The target is the peptidase C1A papain C-terminal domain-containing protein from Rotaria.

Target sequence: MPVHIGEKLYKRAPTNDEVALKTLLRKHGPMFIAFNVGNQKSASSLQIDISKIFNSYSSGIFDVPGCNERPLQNHAMLLVGYGHDKITGLDYWKVKNSWSTRWGENGFIRIRRGVNMGGIATNAYYIGSLSLS

Starting minibinder sequence: DLFSEGQVKEIRKDMEKVIAKIKEHGLSKDEAKEILSGYEGLLNMINNSTKNPDVKAIVKEMFKEIEEALQ

Structure prediction before any mutation:
């Protein structure tokens, strides 16, 4: 039986809910997220420090104290996966950055999962469908 | 940038089809607002993530299309 394919509908994930984020990622595939990558022109030394750490990120799980506290999400990235690192004992998100394959882990970053690091779950979007008869 | 000009144009095309379906099916203003709120949030993310003035201009027009659809 033919199925009416609905129009693409961009839906917001429940705010600051990393459990929902994981469920939606599994169900709907890659998601658009906004992240706090700091700001070199900020009056806040924390935002300046975050920008230095993020810009120079090369490998490992990004886990920056304070990056998760009421962050300004100023950079869009693509959430593509998640996992658990047995060596560090940390859960993580796998995220694709748009800055080059020479940045990070072949253009990817692993971000600590479970603490809303960088506001990763604050403004996240997935693709649903609109089906109207 | 995560969102190229081409990708934003495709999102606009999808949104305009959704708006056309809302009108065709006579959905209420509240129903339309709920459906289009995801687009509003995504547009804010795109606008905050780009320095490309052409992308910003497309986003501005898309916000206007949403506003008109909700009148």
């Amino acid at each position: 039986m033919p199925v009416h394919i609905g129009e693409k509908l961009y839906k917001r994930a429940p705010t600051n809910d990393e459990v929902a984020l994981k469920t939606l990622l599994r169900k709907h595939g890659p998601m658009f997220i906004a992240f706090n990558v700091g700001n070199q022109k900020s009056a806040s030394s924390l935002q300046i420090d975050i920008s230095k750490i993020f810009n120079s990120y090369s490998s490992g799980i990004f886990d920056v104290p304070g990056c998760n506290e009421r962050p300004l999400q100023n950079h869009a990235m693509l959430l593509v996966g998640y996992g658990h690192d047995k060596i560090t004992g940390l859960d993580y998100w796998k995220v694709k950055n748009s800055w080059s394959t020479r940045w990070g882990e072949n253009g990817f970053i692993r971000i600590r999962r479970g603490v809303n690091m960088g506001g990763i779950a604050t403004n996240a979007y997935y693709i649903g469908s609109l089906s109207l008869s | 940038d995560l969102f190229s000009e081409g990708q934003v144009k495709e999102i606009r095309k999808d949104m305009e089809k959704v708006i056309a379906k809302i009108k065709e099916h006579g959905l209420s203003k509240d129903e339309a607002k709920e459906i289009l709120s995801g687009y509003e949030g995504l547009l804010n993310m795109i606008n905050n993530s780009t320095k490309n003035p052409d992308v910003k201009a497309i986003v501005k027009e898309m916000f206007k299309e949403i506003e008109e659809a909700l009148q």

Every structure and effect described here is a computed prediction, and none comes from a measurement.

## Round 1: Four changes along helix 2

With Y39R/L42K/N48D/S49R, the binder's predicted affinity decreases sharply. In the starting design, Y39 hydrogen-bonds to the backbone of target K8 and rests against target L9 and Y10. Binder L42 meets target Y10 and Y125, S49 meets target A76, and N48 just grazes target N74. The variant cannot be placed reliably, plausibly because charged groups are costly to bury against a largely nonpolar surface. The starting design remains the running best.

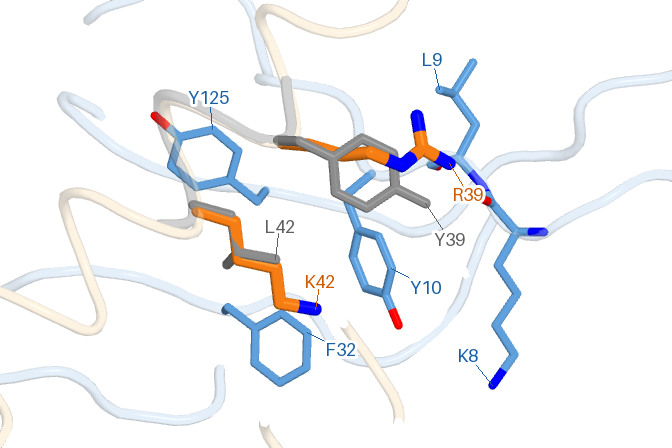
L42K and Y39R laid onto the earlier pose, with old side chains gray, new ones orange, and target K8, L9, Y10, F32 and Y125 blue. Throughout, dashed lines are the polar contacts of just the one model drawn; the text follows the consensus of the predictions, so the two can differ.

## Round 2: Positions 14 and 35

D14W/I35T is predicted to bind far worse. On binder helix 1, D14 lies against target K8, while I35 on helix 2 touches target L9 and L130. No dependable complex emerges for the variant. Losing an acid beside a lysine could hurt, as could making a hydrophobic contact smaller and more polar.

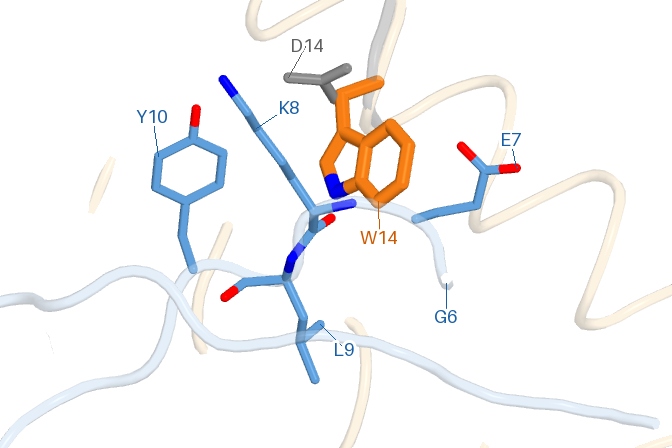
D14W superimposed on the earlier pose, near target E7, K8, L9 and Y10.

## Round 3: Positions 11 and 39

I11T/Y39W brings a large decrease in predicted affinity. Binder I11 and Y39 converge on target Y10 from different helices, and without them the binding mode is uncertain. Threonine offers less nonpolar surface, while tryptophan is bulkier than tyrosine and lacks its hydroxyl. Either could spoil the fit.

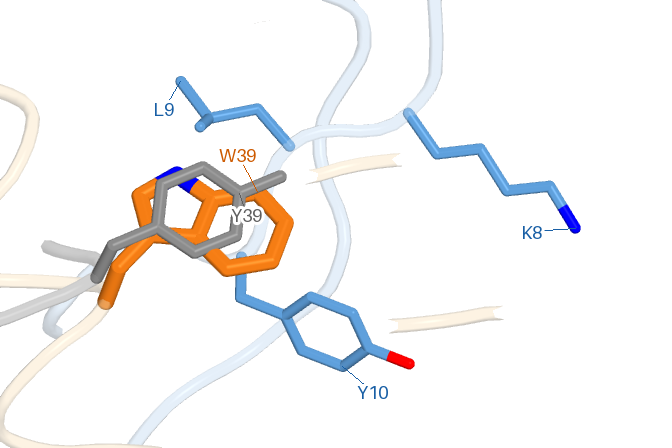
Y39W beside target K8, L9 and Y10.

## Round 4: Positions 2 and 38

After L2R/G38A, the design is predicted to bind much worse. L2, in the binder's opening loop, sits against target A76 and M77, and G38 on helix 2 skims target Y10 and Y125. The variant has no trustworthy pose. Arginine may suit the nonpolar patch poorly, or even alanine's methyl group may crowd the helix against the target.

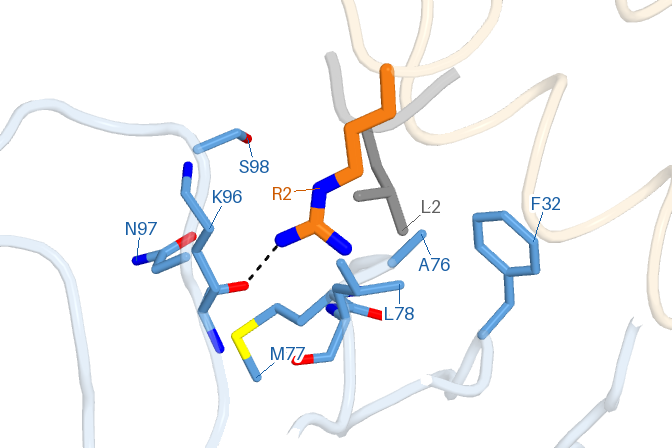
L2R with target F32, A76, M77 and S98.

## Round 5: Positions 39 and 45

Y39W/M45R decreases predicted affinity steeply. Binder M45 reaches from helix 2 into a hydrophobic patch formed by target F32, I33, A34, A76 and Y125. Arginine's charge seems ill suited there, but the new contacts cannot be established. Y39W also appeared in round 3 and may account for some or all of the loss.

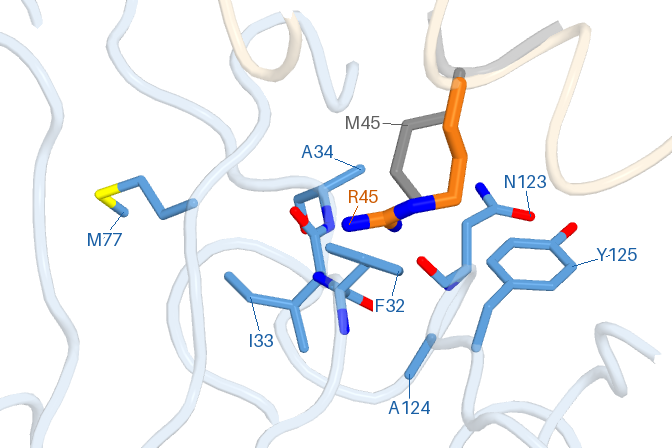
M45R overlaid on the earlier pose, among target F32, I33, A34 and Y125.

## Round 6: Positions 33 and 49

K33E/S49T is predicted to bind better and becomes the running best. Both changes lie on binder helix 2, where position 33 makes no lasting target contact before or after. T49 keeps serine's contact with target A76 and adds target N74 and H75, suggesting that its extra methyl group fills useful space, though neither change is tested alone.

Elsewhere, binder K21 reaches target L130 and binder G41 gains a backbone hydrogen bond to target Y125, while M45 loses touch with target A76.

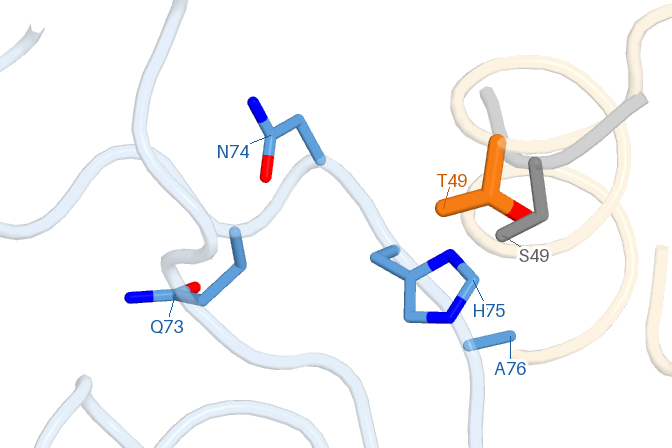
S49T next to target Q73, N74, H75 and A76.

## Round 7: Positions 1 and 17

Predicted affinity decreases greatly with D1N/K17Y. Binder D1, at the start of the chain, only brushes target S98, whereas K17 on helix 1 leans on target E7. The variant's placement is unresolved. One possible cause is the exchange of a flexible, positive side chain for a neutral ring beside that glutamate.

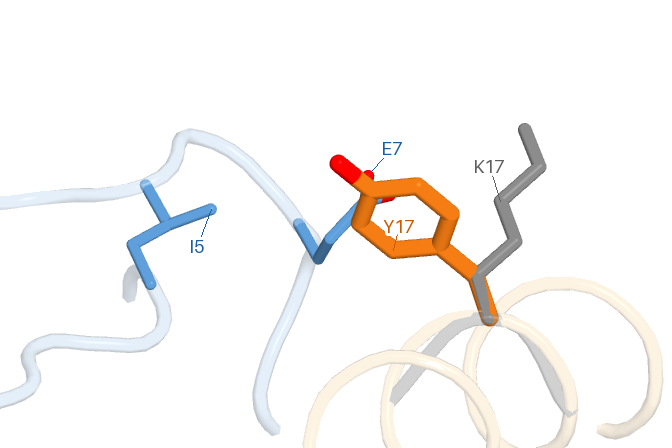
K17Y laid onto the earlier pose, by target I5 and E7.

## Round 8: Changes on three helices

With K17R/S37D/F63L/E65M, predicted affinity increases, and all four changes are carried forward. Binder R17 retains the contact with target E7 and adds a salt bridge to it. Where S37 had no steady partner, D37 forms a salt bridge and a backbone hydrogen bond with target R12. Binder D1 also gains a backbone hydrogen bond to target S98.

Positions 63 and 65 on helix 3 stay out of the interface. Charge pairing is therefore the likeliest explanation, although this round cannot divide the credit.

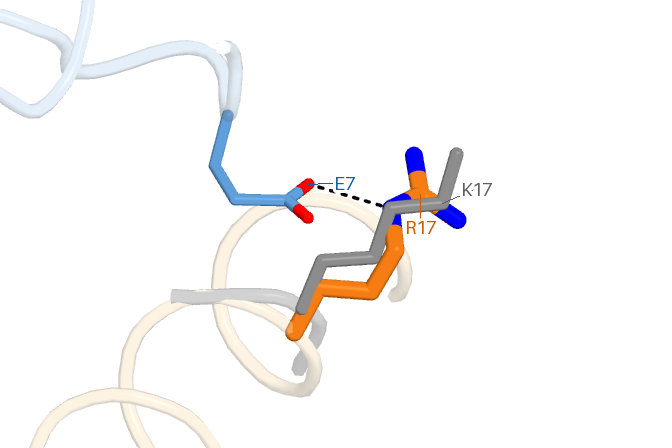
K17R alongside target E7.

## Round 9: Positions 3 and 25

The F3M/H25E variant is predicted to bind worse. In the binder's opening loop, F3 covers target F32 and A76, but M3 reaches only F32. Position 25 on helix 1 touches target L132 either way. Binder L2 picks up target F32, and M45 loses target N123. A broad ring may cover this surface better than methionine does, though the new charge at 25 could also matter.

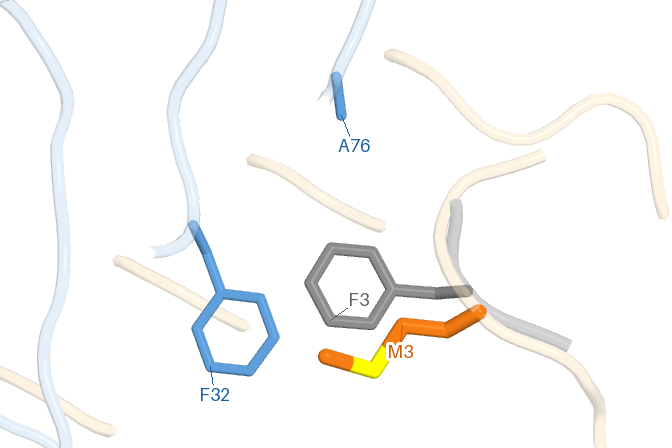
F3M with target F32 and A76.

## Round 10: Positions 37 and 49

D37S/T49S restores two starting residues, and predicted affinity decreases sharply. Binder S37 gives up the salt bridge and hydrogen bond to target R12, while S49 keeps target H75 but loses N74 and A76. Binder D1's bond to target S98 disappears, as do M45's contacts with target F32 and N123. This reversal supports the value of D37 and T49 as a pair.

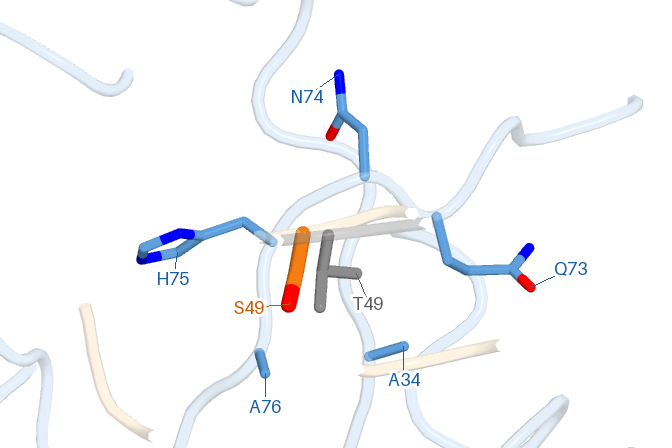
T49S near target A34, N74, H75 and A76.

## Round 11: Positions 2 and 39

L2S/Y39Q leaves predicted affinity essentially unchanged, so the running best stands. Binder S2 loses target M77 but stays against target A76 and hydrogen-bonds to its backbone. Q39 still lies on target L9 and Y10, trading the bond to target K8 for bonds to the backbone of Y10. Binder D14 gains a salt bridge with target K8. The new polar interactions appear to offset what is lost, so an aromatic ring at 39 is not indispensable here.

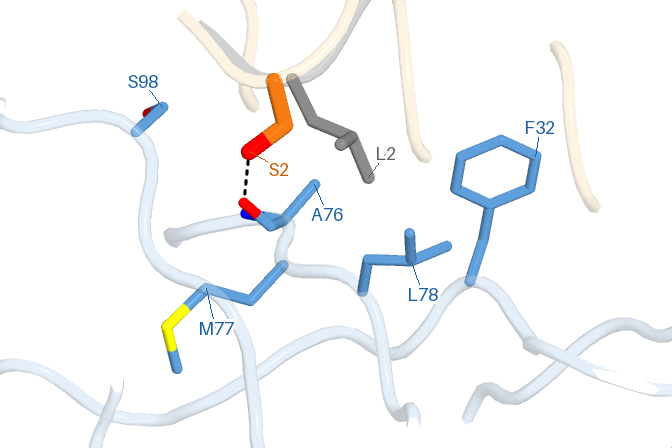
L2S beside target F32, A76, M77 and L78.

## Round 12: Positions 1 and 39

The design carrying D1S/Y39R is predicted to bind far worse. Binder S1 lets go of target S98. R39 preserves the hydrogen bond to the backbone of target K8 but no longer lies against target L9 and Y10. Binder I11, D14 and K21 also part from target Y10, K8 and L130, respectively. Set beside round 11, this suggests that position 39 needs close packing as well as hydrogen bonding.

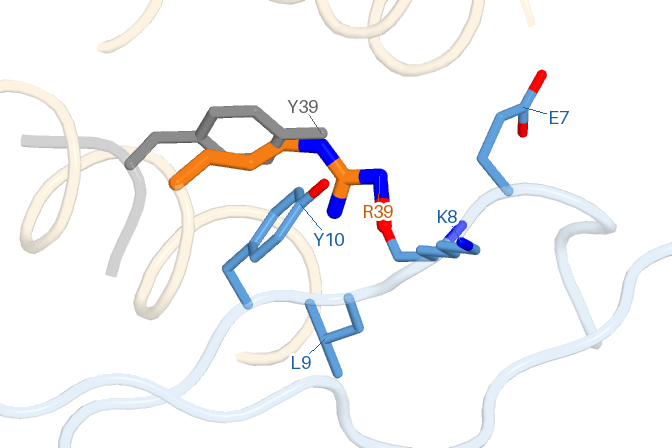
Y39R with target E7, K8, L9 and Y10.

## Round 13: Positions 17, 35, 37 and 49

A large decrease in predicted affinity follows R17Q/I35L/D37Y/T49Y. The changes remove the binder charges that pair with target E7 and R12, reshape the side chain touching target L130, and put a large ring where threonine fits against target N74, H75 and A76. Lost salt bridges and crowding are reasonable suspects, but there is no reliable structure to check them against.

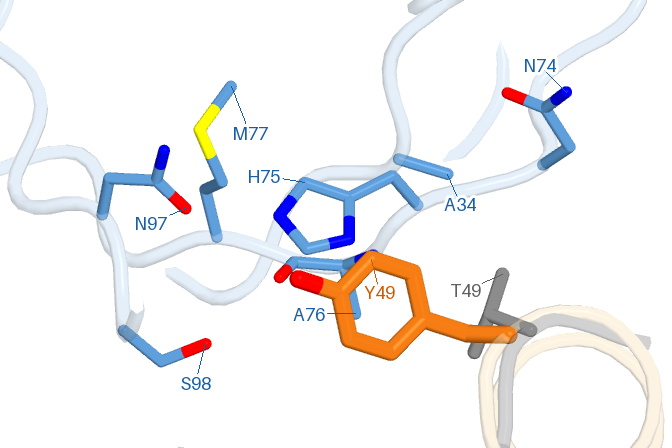
T49Y superimposed on the earlier pose, near target N74, H75 and A76.

## Round 14: Positions 1 and 37

D1N/D37S is predicted to bind worse. Binder N1 keeps only a glancing contact with target S98 in place of the hydrogen bond, and S37 again fails to engage target R12. The loss is milder than in round 10, where D37S came with T49S, which hints that threonine at 49 makes its own contribution.

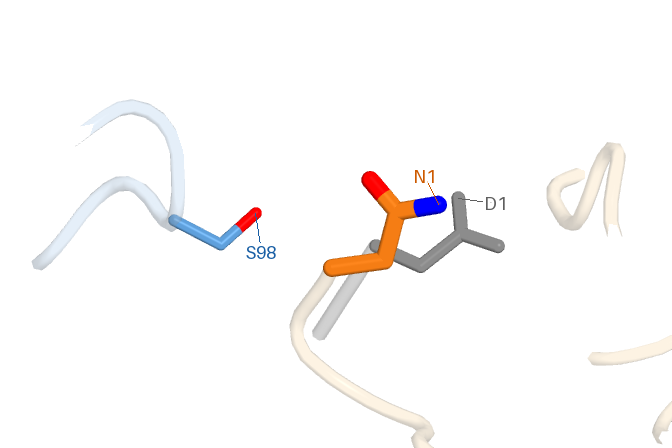
D1N next to target S98.

## Round 15: Positions 43 and 47

L43A/N47L increases predicted affinity, giving a new running best. Neither of these binder helix 2 positions has a steady target contact before or after, and binder L42 loses a contact with target F32. The contacts do not explain the gain. Alanine and leucine both favor helices more than asparagine does, so an effect on the binder's own fold is conceivable.

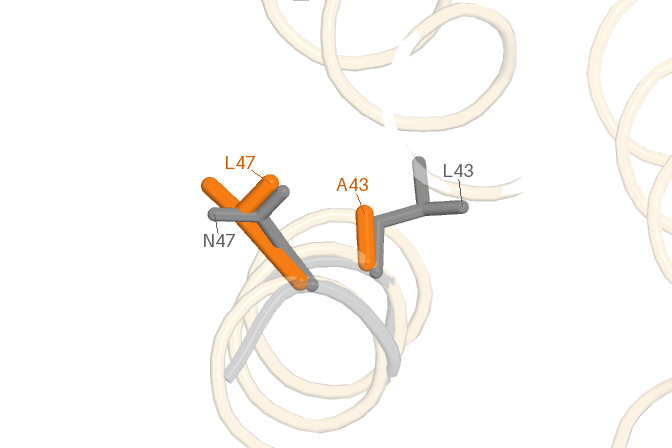
L43A and N47L, with no target residue close enough to be drawn.

## Round 16: Positions 18, 21, 35 and 45

With V18N/K21R/I35V/M45S, the binder is predicted to bind much worse. N18 keeps valine's contact with target L9, but R21 leaves target E7 and L130, and V35 moves from target L130 to I5. Where M45 lay across target F32, A34, N123 and Y125, the short serine scarcely reaches the last three.

Binder Y39 also loses its bond to target K8. New contacts from binder H25, E31 and E34 do not make up the difference. Uncovering the hydrophobic patch at position 45 probably contributes to the loss.

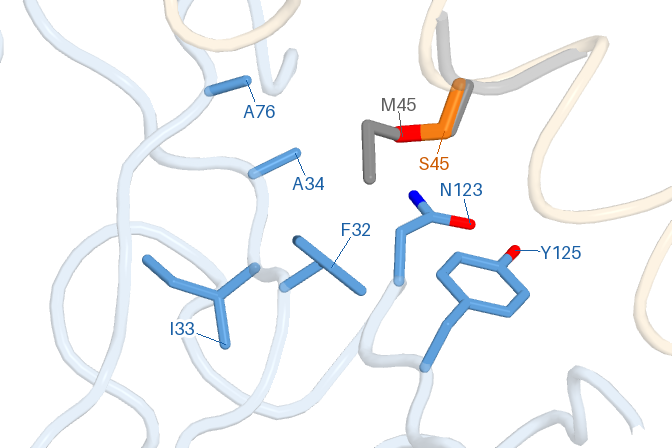
M45S among target F32, A34, N123 and Y125.

## Round 17: Positions 2 and 38 revisited

Predicted affinity decreases steeply with L2H/G38T. Binder H2 retains target A76 and M77 and adds L78, while T38 presses on target Y10, K11 and Y125, which glycine only skimmed. However, the binder shifts, losing the D37 salt bridge to target R12 and the interactions of D14 and Y39 with target K8. Together with round 4, this suggests little room at 38, although position 2 changes both times. Added local contact can come at the expense of the wider interface.

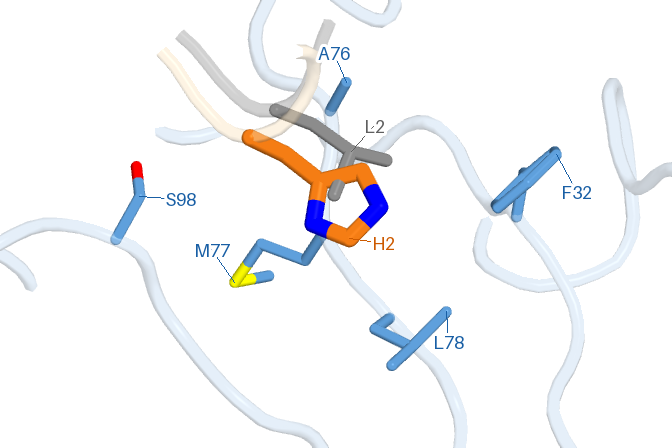
L2H near target A76, M77 and L78.

## Round 18: Positions 1 and 21

D1R/K21Y decreases predicted affinity. Binder D1 by now only grazes target S98, and R1 finds no steady partner. On helix 1, K21 spans target E7 and L130, whereas Y21 turns to target V3 and I5. Despite some new contacts nearby, binder H25 loses target L132 and Y39 loses its bond to target K8. Lysine may fit because it combines a slender nonpolar stem with a positive tip near the glutamate.

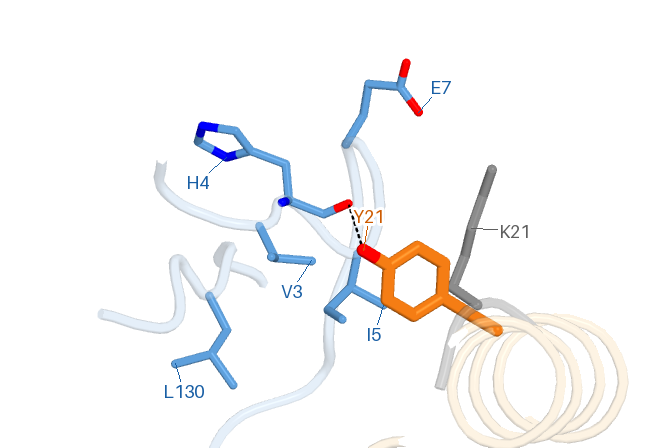
K21Y with target V3, I5, E7 and L130.

## Round 19: Positions 21 and 39

K21E/Y39K is predicted to bind far worse. The first change puts a negative binder charge where lysine met target E7, inviting repulsion. The second removes the tyrosine that rests on target L9 and Y10 and bonds to the backbone of target K8 and Y10. Either could be responsible, and the variant yields no convincing pose.

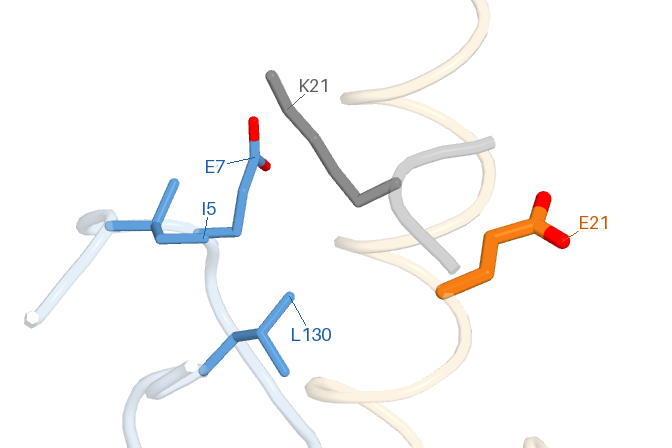
K21E overlaid on the earlier pose, by target I5, E7 and L130.

## The final design

The overall best is the design from round 15, carrying K17R/K33E/S37D/L43A/N47L/S49T/F63L/E65M. It is predicted to bind far better than the start, and its interface is modelled with confidence.

Final sequence: DLFSEGQVKEIRKDMERVIAKIKEHGLSKDEAEEILDGYEGLANMILNTTKNPDVKAIVKEMLKMIEEALQ

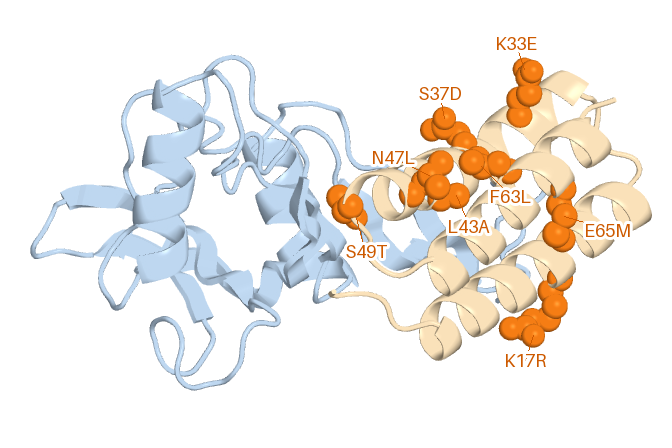
The whole final complex, with the target pale blue, the binder pale orange, and side chains that differ from the start as orange spheres.

## What this target wants from a binder

The predictions favor a closely fitted helix 2 with a nonpolar center: binder M45 on target F32, A34, N123 and Y125, L42 on target Y10 and Y125, and I35 on target L130. Position 39 appears to need a neutral side chain that both covers target L9 and Y10 and hydrogen-bonds to that strand's backbone. Tyrosine does this, as does glutamine in the company of L2S. Glycine seems to suit position 38, the G41 backbone bonds to target Y125, and a compact threonine at 49 fits target N74, H75 and A76.

Around this center, the predictions favor complementary charges: binder D37 with target R12, D14 with target K8, and K21 near target E7. R17 can also pair with target E7, though that bridge is not a steady feature of the final complex. Nonpolar side chains at binder positions 2, 3, 11 and 18 extend the interface, as does H25 against target L132.

The changes to avoid are a positive charge or tryptophan at 39, charged or small polar residues in the nonpolar center, added bulk at 38, large side chains at 49, and loss of the acid at 37. Because each was tried alongside other changes, these preferences are inferences from the pattern of predictions.